# Minibinder design against an Acinetobacter LprI-like protein

The target was a lysozyme inhibitor LprI-like N-terminal domain-containing protein from Acinetobacter, and the sequence used may represent a single domain. The binding site was a largely helical surface with adjoining loops, and the binder was a 68-residue minibinder that faced it with two helices. All structures and binding effects described here came from a model, and nothing was measured in the laboratory.

Target sequence: MTAINKLLVLGFCSLLLMNTTHADKVRCTNPNGTTFNEISTCLYEDYQYYDKQLNVVYKKKLSSLSSYKKNKLKQSELKWIKTRDRECNALVDELNYGKESHFAATECKTDMTKERIEFIKNYK

Starting binder: MEINFDPNASPDLQELMRLYQRMYRKVEKKAKKGEGDPKKIRQLLKFLKKFKKELERRQKAEEEARRQ

Co-folded model of the target and the binder:
């Protein structure tokens, strides 16, 4: 009877891994929306997911650092946030590129946040 | 970065393809003229590449659904 329970758990974990395979796609409630609002909401939800992951990783890293390194990382993170928002918001130009330039700006923030997550994980 | 238009695509997908093509042509025009910030143009083209890939994924999914 114990072996059957182990098989069910392993099978359930395989289904969870299939769900994590969808993590290579945009992480949002409606990934197939077609209107501006649907796409904008989906891209914002995807950004929020990684911004939350960054906060989790950042707080964990701070707890493992010396006071000196902790202060350096805090200052780096404040500067990085300003840089991310400035660079990505600069892509918004409805006159030249249409409202779709807002999608590009949100995707820019997501991509920079993914890169920052890896930087923070490797910070020593 | 032109998309092969599928005349059998749903109206919603056709509209997304038109939005893609319009943005791509505007960005390409700026790039060919050497206008605009080169870094901004590269970032917009990077986004457009992802947009094109998503449109191709949706087109394939619609084609598969029509075969059923």
């Amino acid at each position: 009877m114990t072996a059957i329970n182990k098989l069910l758990v392993l099978g359930f974990c395989s289904l969870l891994l299939m769900n994590t395979t969808h993590a290579d796609k945009v992480r949002c409630t409606n990934p197939n929306g077609t209107t501006f609002n649907e796409i904008s909401t989906c891209l914002y939800e995807d950004y929020q997911y990684y911004d939350k992951q960054l906060n989790v990783v950042y707080k964990k890293k701070l707890s493992s650092l010396s006071s000196y390194k902790k202060n350096k990382l805090k200052q780096s993170e404040l500067k990085w946030i300003k840089t991310r928002d400035r660079e990505c918001n600069a892509l918004v130009d409805e006159l030249n590129y249409g409202k779709e330039s807002h999608f590009a700006a949100t995707e820019c923030k997501t991509d920079m946040t993914k890169e920052r997550i890896e930087f923070i994980k490797n910070y020593k | 970065m032109e998309i092969n238009f599928d005349p059998n695509a749903s109206p919603d997908l056709q509209e997304l393809m038109r939005l893609y093509q319009r943005m791509y042509r505007k960005v390409e025009k700026k790039a060919k003229k050497g206008e605009g910030d080169p870094k901004k143009i590269r970032q917009l083209l990077k986004f457009l590449k992802k947009f094109k890939k998503e449109l191709e994924r949706r087109q394939k999914a619609e084609e598969e659904a029509r075969r059923q």

Each variant was built on the current lead, the best design up to that point, and compared with it. Replacements always refer to the binder.

## The middle of helix 2

The first replacement was F47Y, at a binder phenylalanine that rested against target F103, A104 and E107. It was predicted to weaken binding greatly. The tyrosine kept A104 and E107, reached L91 and C108, and hydrogen-bonded to D111, but no longer touched F103. Accommodating the hydroxyl probably drew the ring away from its aromatic partner, a loss the new hydrogen bond did not repay.

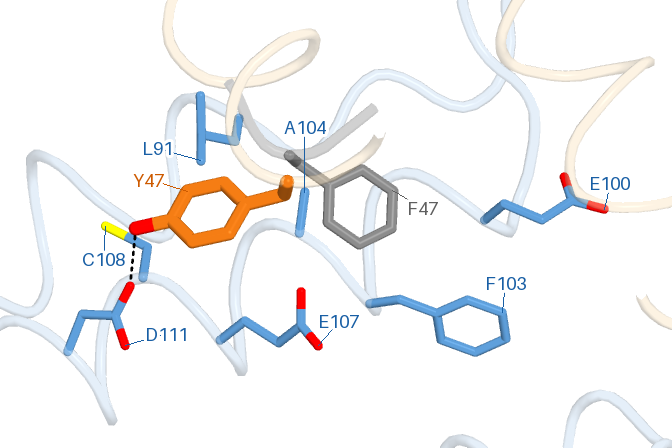
F47Y near target F103, A104, E107 and D111, with the old side chain in gray, the new one in orange and target residues in blue. Throughout, dashed lines are the polar contacts of just the one model drawn; the text goes by what most predictions agree on, which may be fewer bonds.

L44H replaced a leucine lying against target L91 and Y97. The variant ranked about level with the starting design, which remained the lead. Histidine preserved both contacts, touched S101 and formed a hydrogen bond to the backbone of L91. Those additions may have just offset the cost of burying a more polar group.

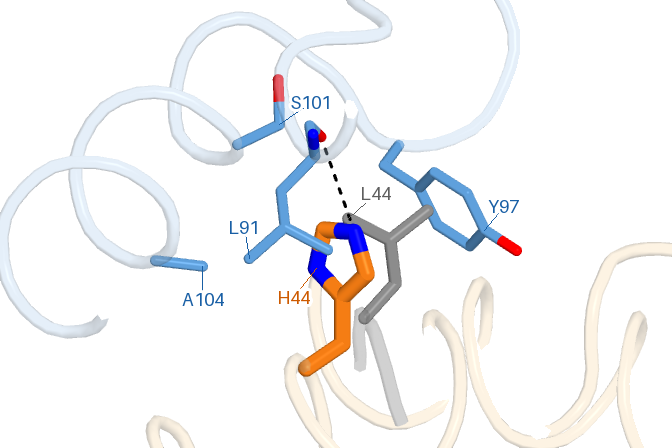
L44H with target L91, Y97 and S101.

Binder K39 formed a salt bridge with target E87. With K39Y, predicted binding was essentially unchanged, and the replacement was not kept. The tyrosine hydrogen-bonded to E87 instead, while binder K50 stopped packing against target E107. A positive charge at position 39 appeared dispensable.

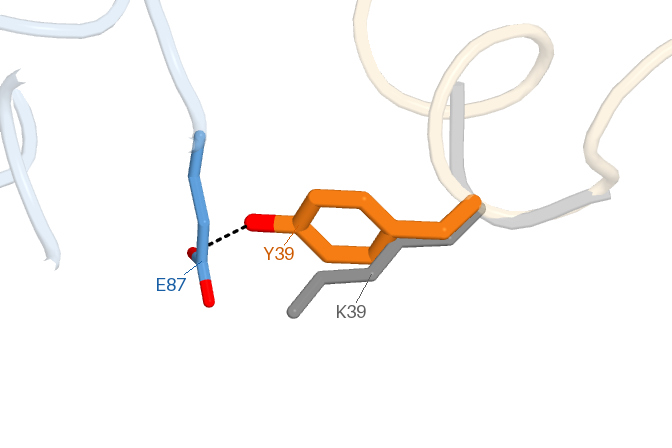
K39Y beside target E87.

F47V put a small, branched side chain in place of the ring that met target F103, A104 and E107. By the model, this variant was far less likely to bind. It could not be placed reliably on the target, plausibly because valine was too short to fill the space left by the ring.

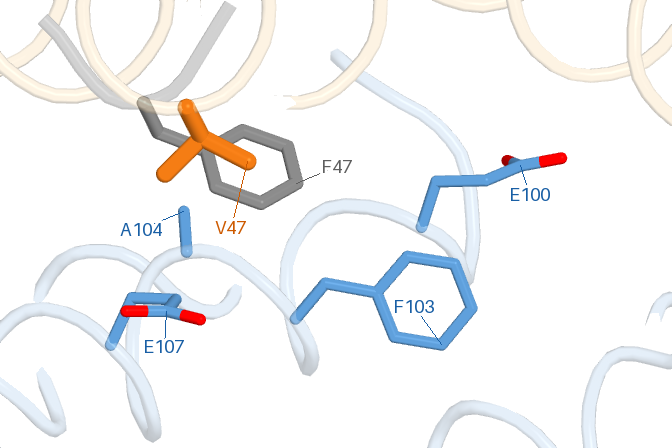
F47V with target F103, A104 and E107.

F47M offered the same target residues a long, flexible side chain in place of phenylalanine. It ranked far lower than the lead. Methionine touched A104 and E107 but missed F103. Binder K50 also lost its packing and salt bridge with E107, although binder M23 gained target S101. Hydrophobicity alone seemed a poor substitute for a broad, flat ring.

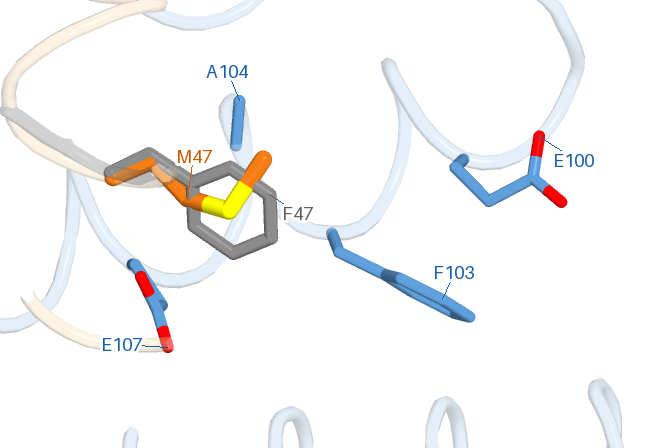
F47M with target F103, A104 and E107.

L44I exchanged the leucine on target L91 and Y97 for its isomer. The model predicted weaker binding. Isoleucine held on to Y97 but lost L91, suggesting that a branch closer to the backbone put the bulk in the wrong place to span both, as leucine and histidine had.

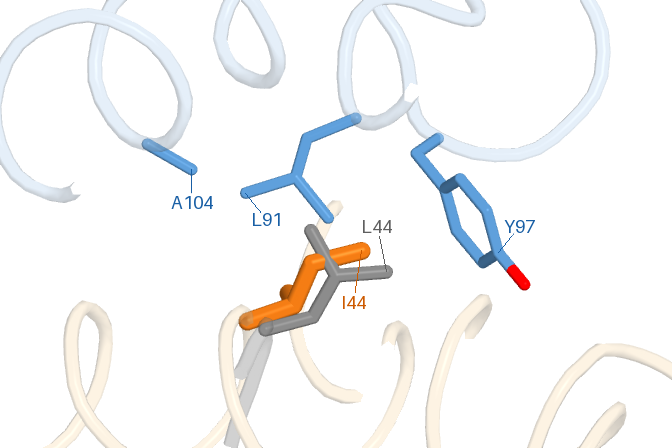
L44I with target L91 and Y97.

L44K brought a positive charge to that same leucine's place against target L91 and Y97. The variant was much less likely to bind, according to the model, which found no dependable arrangement for the complex. Burying a charged amine among these nonpolar surfaces was probably too costly, whereas histidine could remain neutral there.

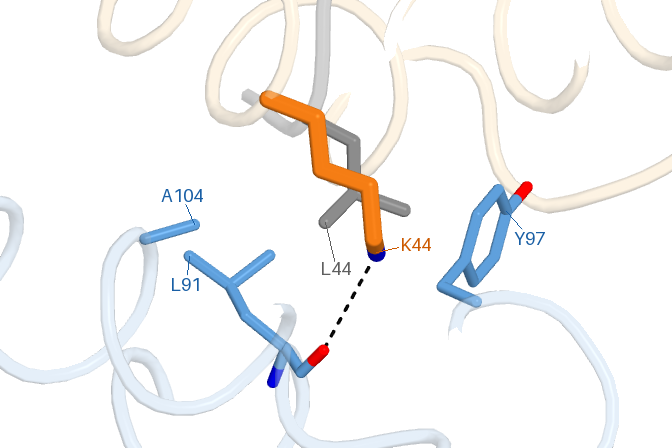
L44K with target L91, Y97 and A104.

## Along helix 1

M23F replaced a binder methionine that packed against target E100. It was predicted to strengthen binding greatly and became the current lead. The phenylalanine touched both E100 and S101, and binder I41 came into contact with target Y97. A larger, more rigid side chain likely filled this space better and helped seat the neighboring helix.

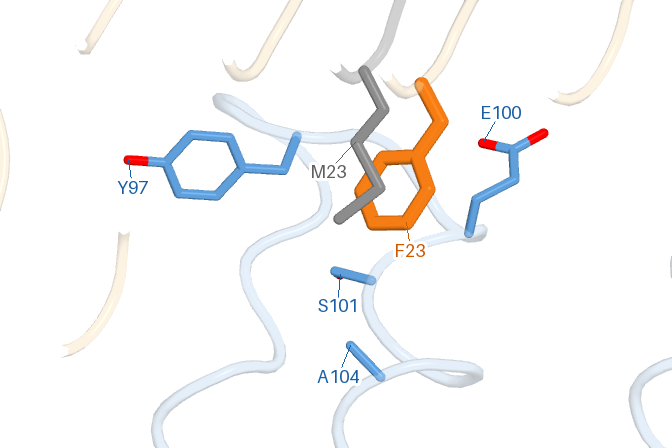
M23F with target Y97, E100 and S101.

On the M23F background, E15T changed a glutamate that only grazed target T34 and T35. This variant ranked lower. Threonine made no lasting contact, binder L16 lost T34, and binder I41 lost Y97, although binder F23 gained Y97 and binder R57 hydrogen-bonded to target N32. The effect was probably indirect: threonine suits helices less well than glutamate and may have disturbed helix 1.

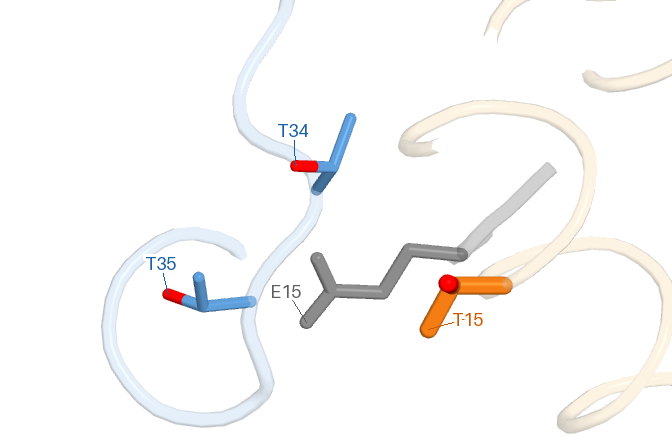
E15T beside target T34 and T35.

K30E reversed the charge of a lysine that hydrogen-bonded to target N96 and lay against N96 and Y97. Binding was predicted to weaken. Glutamate retained the packing without the hydrogen bond. Elsewhere, a salt bridge from binder R22 to target E100 disappeared and one from binder K46 to target D111 formed. A negative charge may have been unwelcome near this acid-rich face of the target.

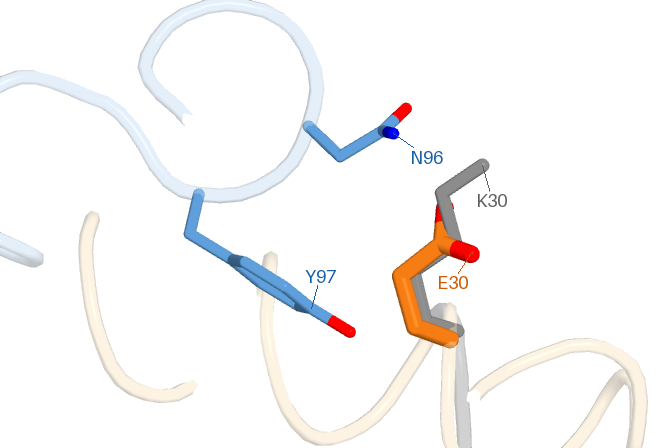
K30E with target N96 and Y97.

## The contact with target F103

In the current lead, binder F47 touched target L43 as well as F103, A104 and E107. F47I was predicted to weaken binding sharply. Isoleucine reached only A104 and E107. None of the substitutes at this position had shown a contact with F103, which suggested that phenylalanine's particular shape was needed to engage it.

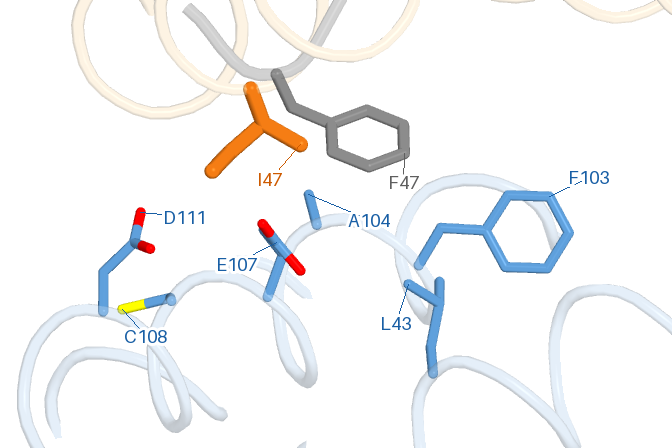
F47I with target L43, F103, A104 and E107.

## Helix 1 from target Y97 to I39

K26R changed a lysine resting on target Y97. The ranking hardly moved, so the lysine stayed. Arginine kept Y97 and added G98. Either long, basic side chain could apparently lie along the tyrosine, and the extra reach brought little.

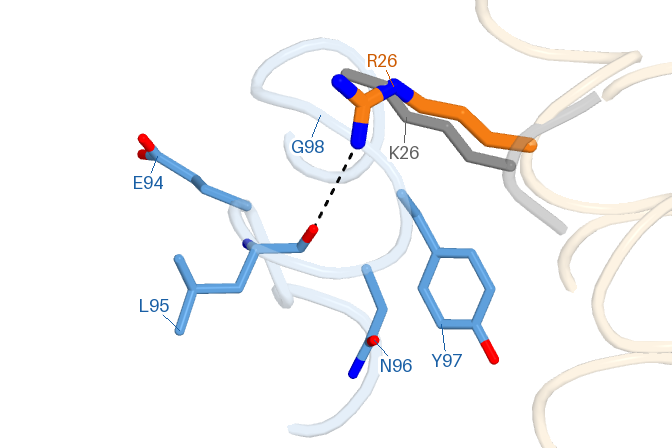
K26R with target Y97 and G98.

Binder L19 packed against target E100. L19M made the design more likely to bind, by the model, and joined M23F in the current lead. Methionine kept E100 and extended to target I39 and F103. Its longer, unbranched chain probably entered a hydrophobic patch beyond leucine's reach.

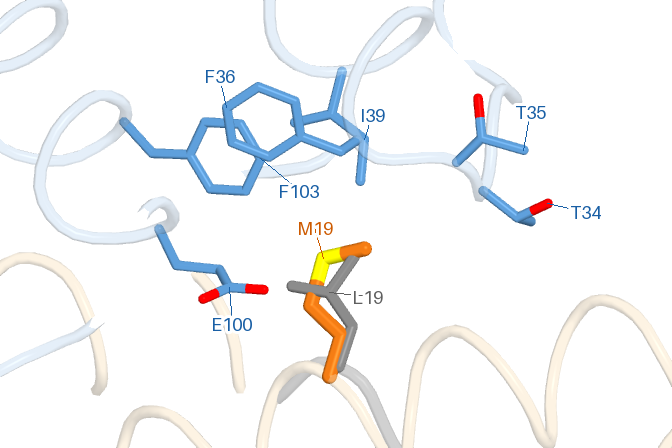
L19M with target I39, E100 and F103.

K30M removed the charge from the lysine that packed on target N96 and Y97 and hydrogen-bonded to N96. Predicted binding stayed about the same, and the lead was unchanged. Methionine preserved the packing but not the hydrogen bond. Since K30E had lost that bond too, its penalty more likely came from the added negative charge.

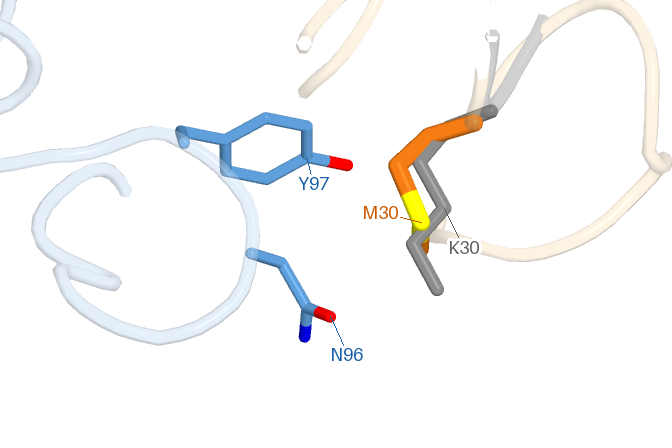
K30M with target N96 and Y97.

## Helix 2 near the target's P31–G33 loop

Binder R58 hydrogen-bonded to the backbone of target P31, N32 and G33 and packed against N32. R58M ranked lower than the lead. Methionine made no persistent contact with the target. Despite its length, it lacked the guanidinium group that lets arginine donate hydrogen bonds to backbone carbonyls, which probably explained the loss.

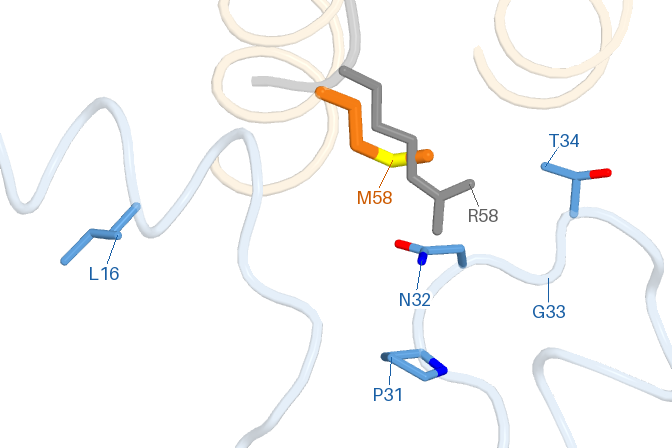
R58M with target P31, N32 and G33.

R58V placed a short side chain where arginine had held the backbone of target P31, N32 and G33. This variant was less likely to bind, by the model. The binder shifted on the target, and valine merely brushed target G11. Both nonpolar replacements thus pointed to arginine as a tether for this end of the helix.

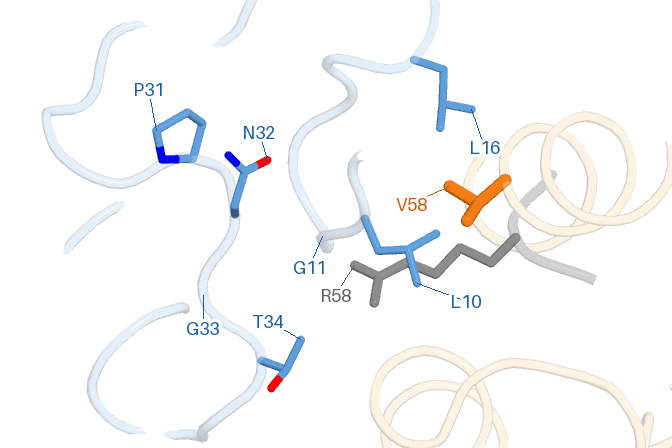
R58V with target G11, P31, N32 and G33.

K53R altered a lysine with no stable contact to the target. It made no appreciable difference to predicted binding and was not adopted. Arginine also stayed clear of the target, as might be expected for a like-for-like exchange outside the interface.

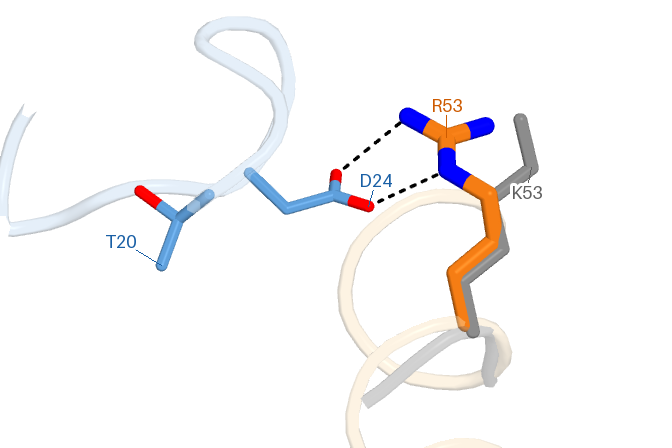
K53R with target T20 and D24.

R57N shortened and neutralized an arginine that, in the current lead, only skimmed target N32. The variant ranked about the same, and the lead stood. Asparagine formed no regular contact. Unlike its neighbor R58, binder R57 seemed to contribute little.

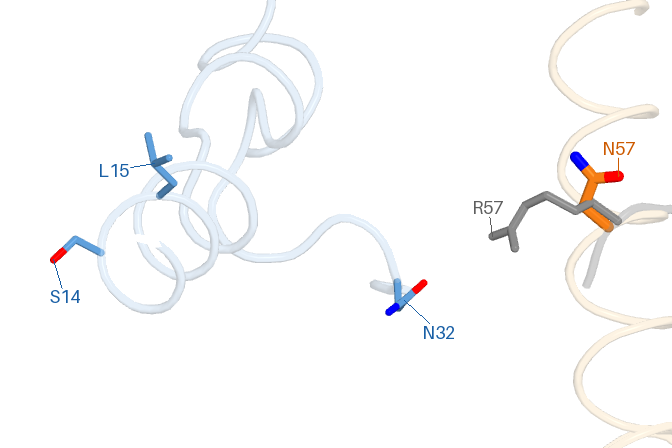
R57N with target S14, L15 and N32.

## What the target wanted from a binder

The best design carried L19M/M23F. It ranked far higher than the starting design, and its interface was predicted with confidence.

Final binder: MEINFDPNASPDLQELMRMYQRFYRKVEKKAKKGEGDPKKIRQLLKFLKKFKKELERRQKAEEEARRQ

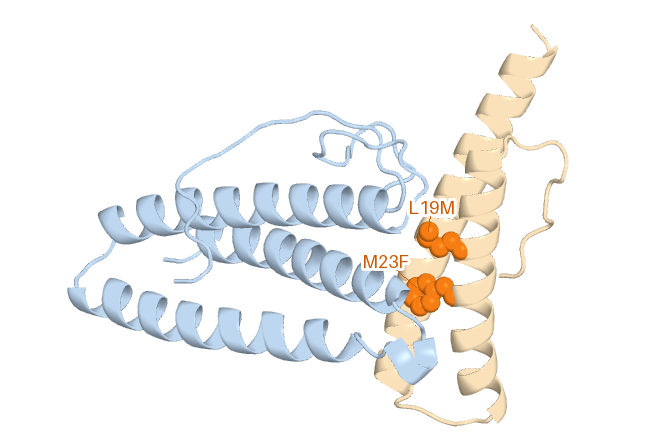
The final complex, with the target in pale blue, the binder in pale orange and the side chains that differ from the start as orange spheres.

The predictions favored a closely fitted hydrophobic center. Binder position 47 needed phenylalanine against target F103, A104 and E107, with tyrosine and aliphatic residues all faring far worse. Position 44 called for an uncharged side chain spanning target L91 and Y97, either leucine or histidine. On helix 1, the model preferred phenylalanine at 23, against target Y97, E100 and S101, and methionine at 19, reaching target I39 and F103.

Around that center, the predictions favored arginine at binder position 58 to hold the target's P31–G33 backbone. Long side chains suited the positions beside target Y97: lysine or arginine at 26, and lysine or methionine at 30. Binder K50 formed salt bridges with target E107 and D111 but was never varied, while positions 39, 53 and 57 tolerated the replacements tried. Besides changes to F47, the choices to avoid, by the model, were lysine or isoleucine at 44, glutamate at 30, threonine at 15 and nonpolar residues at 58.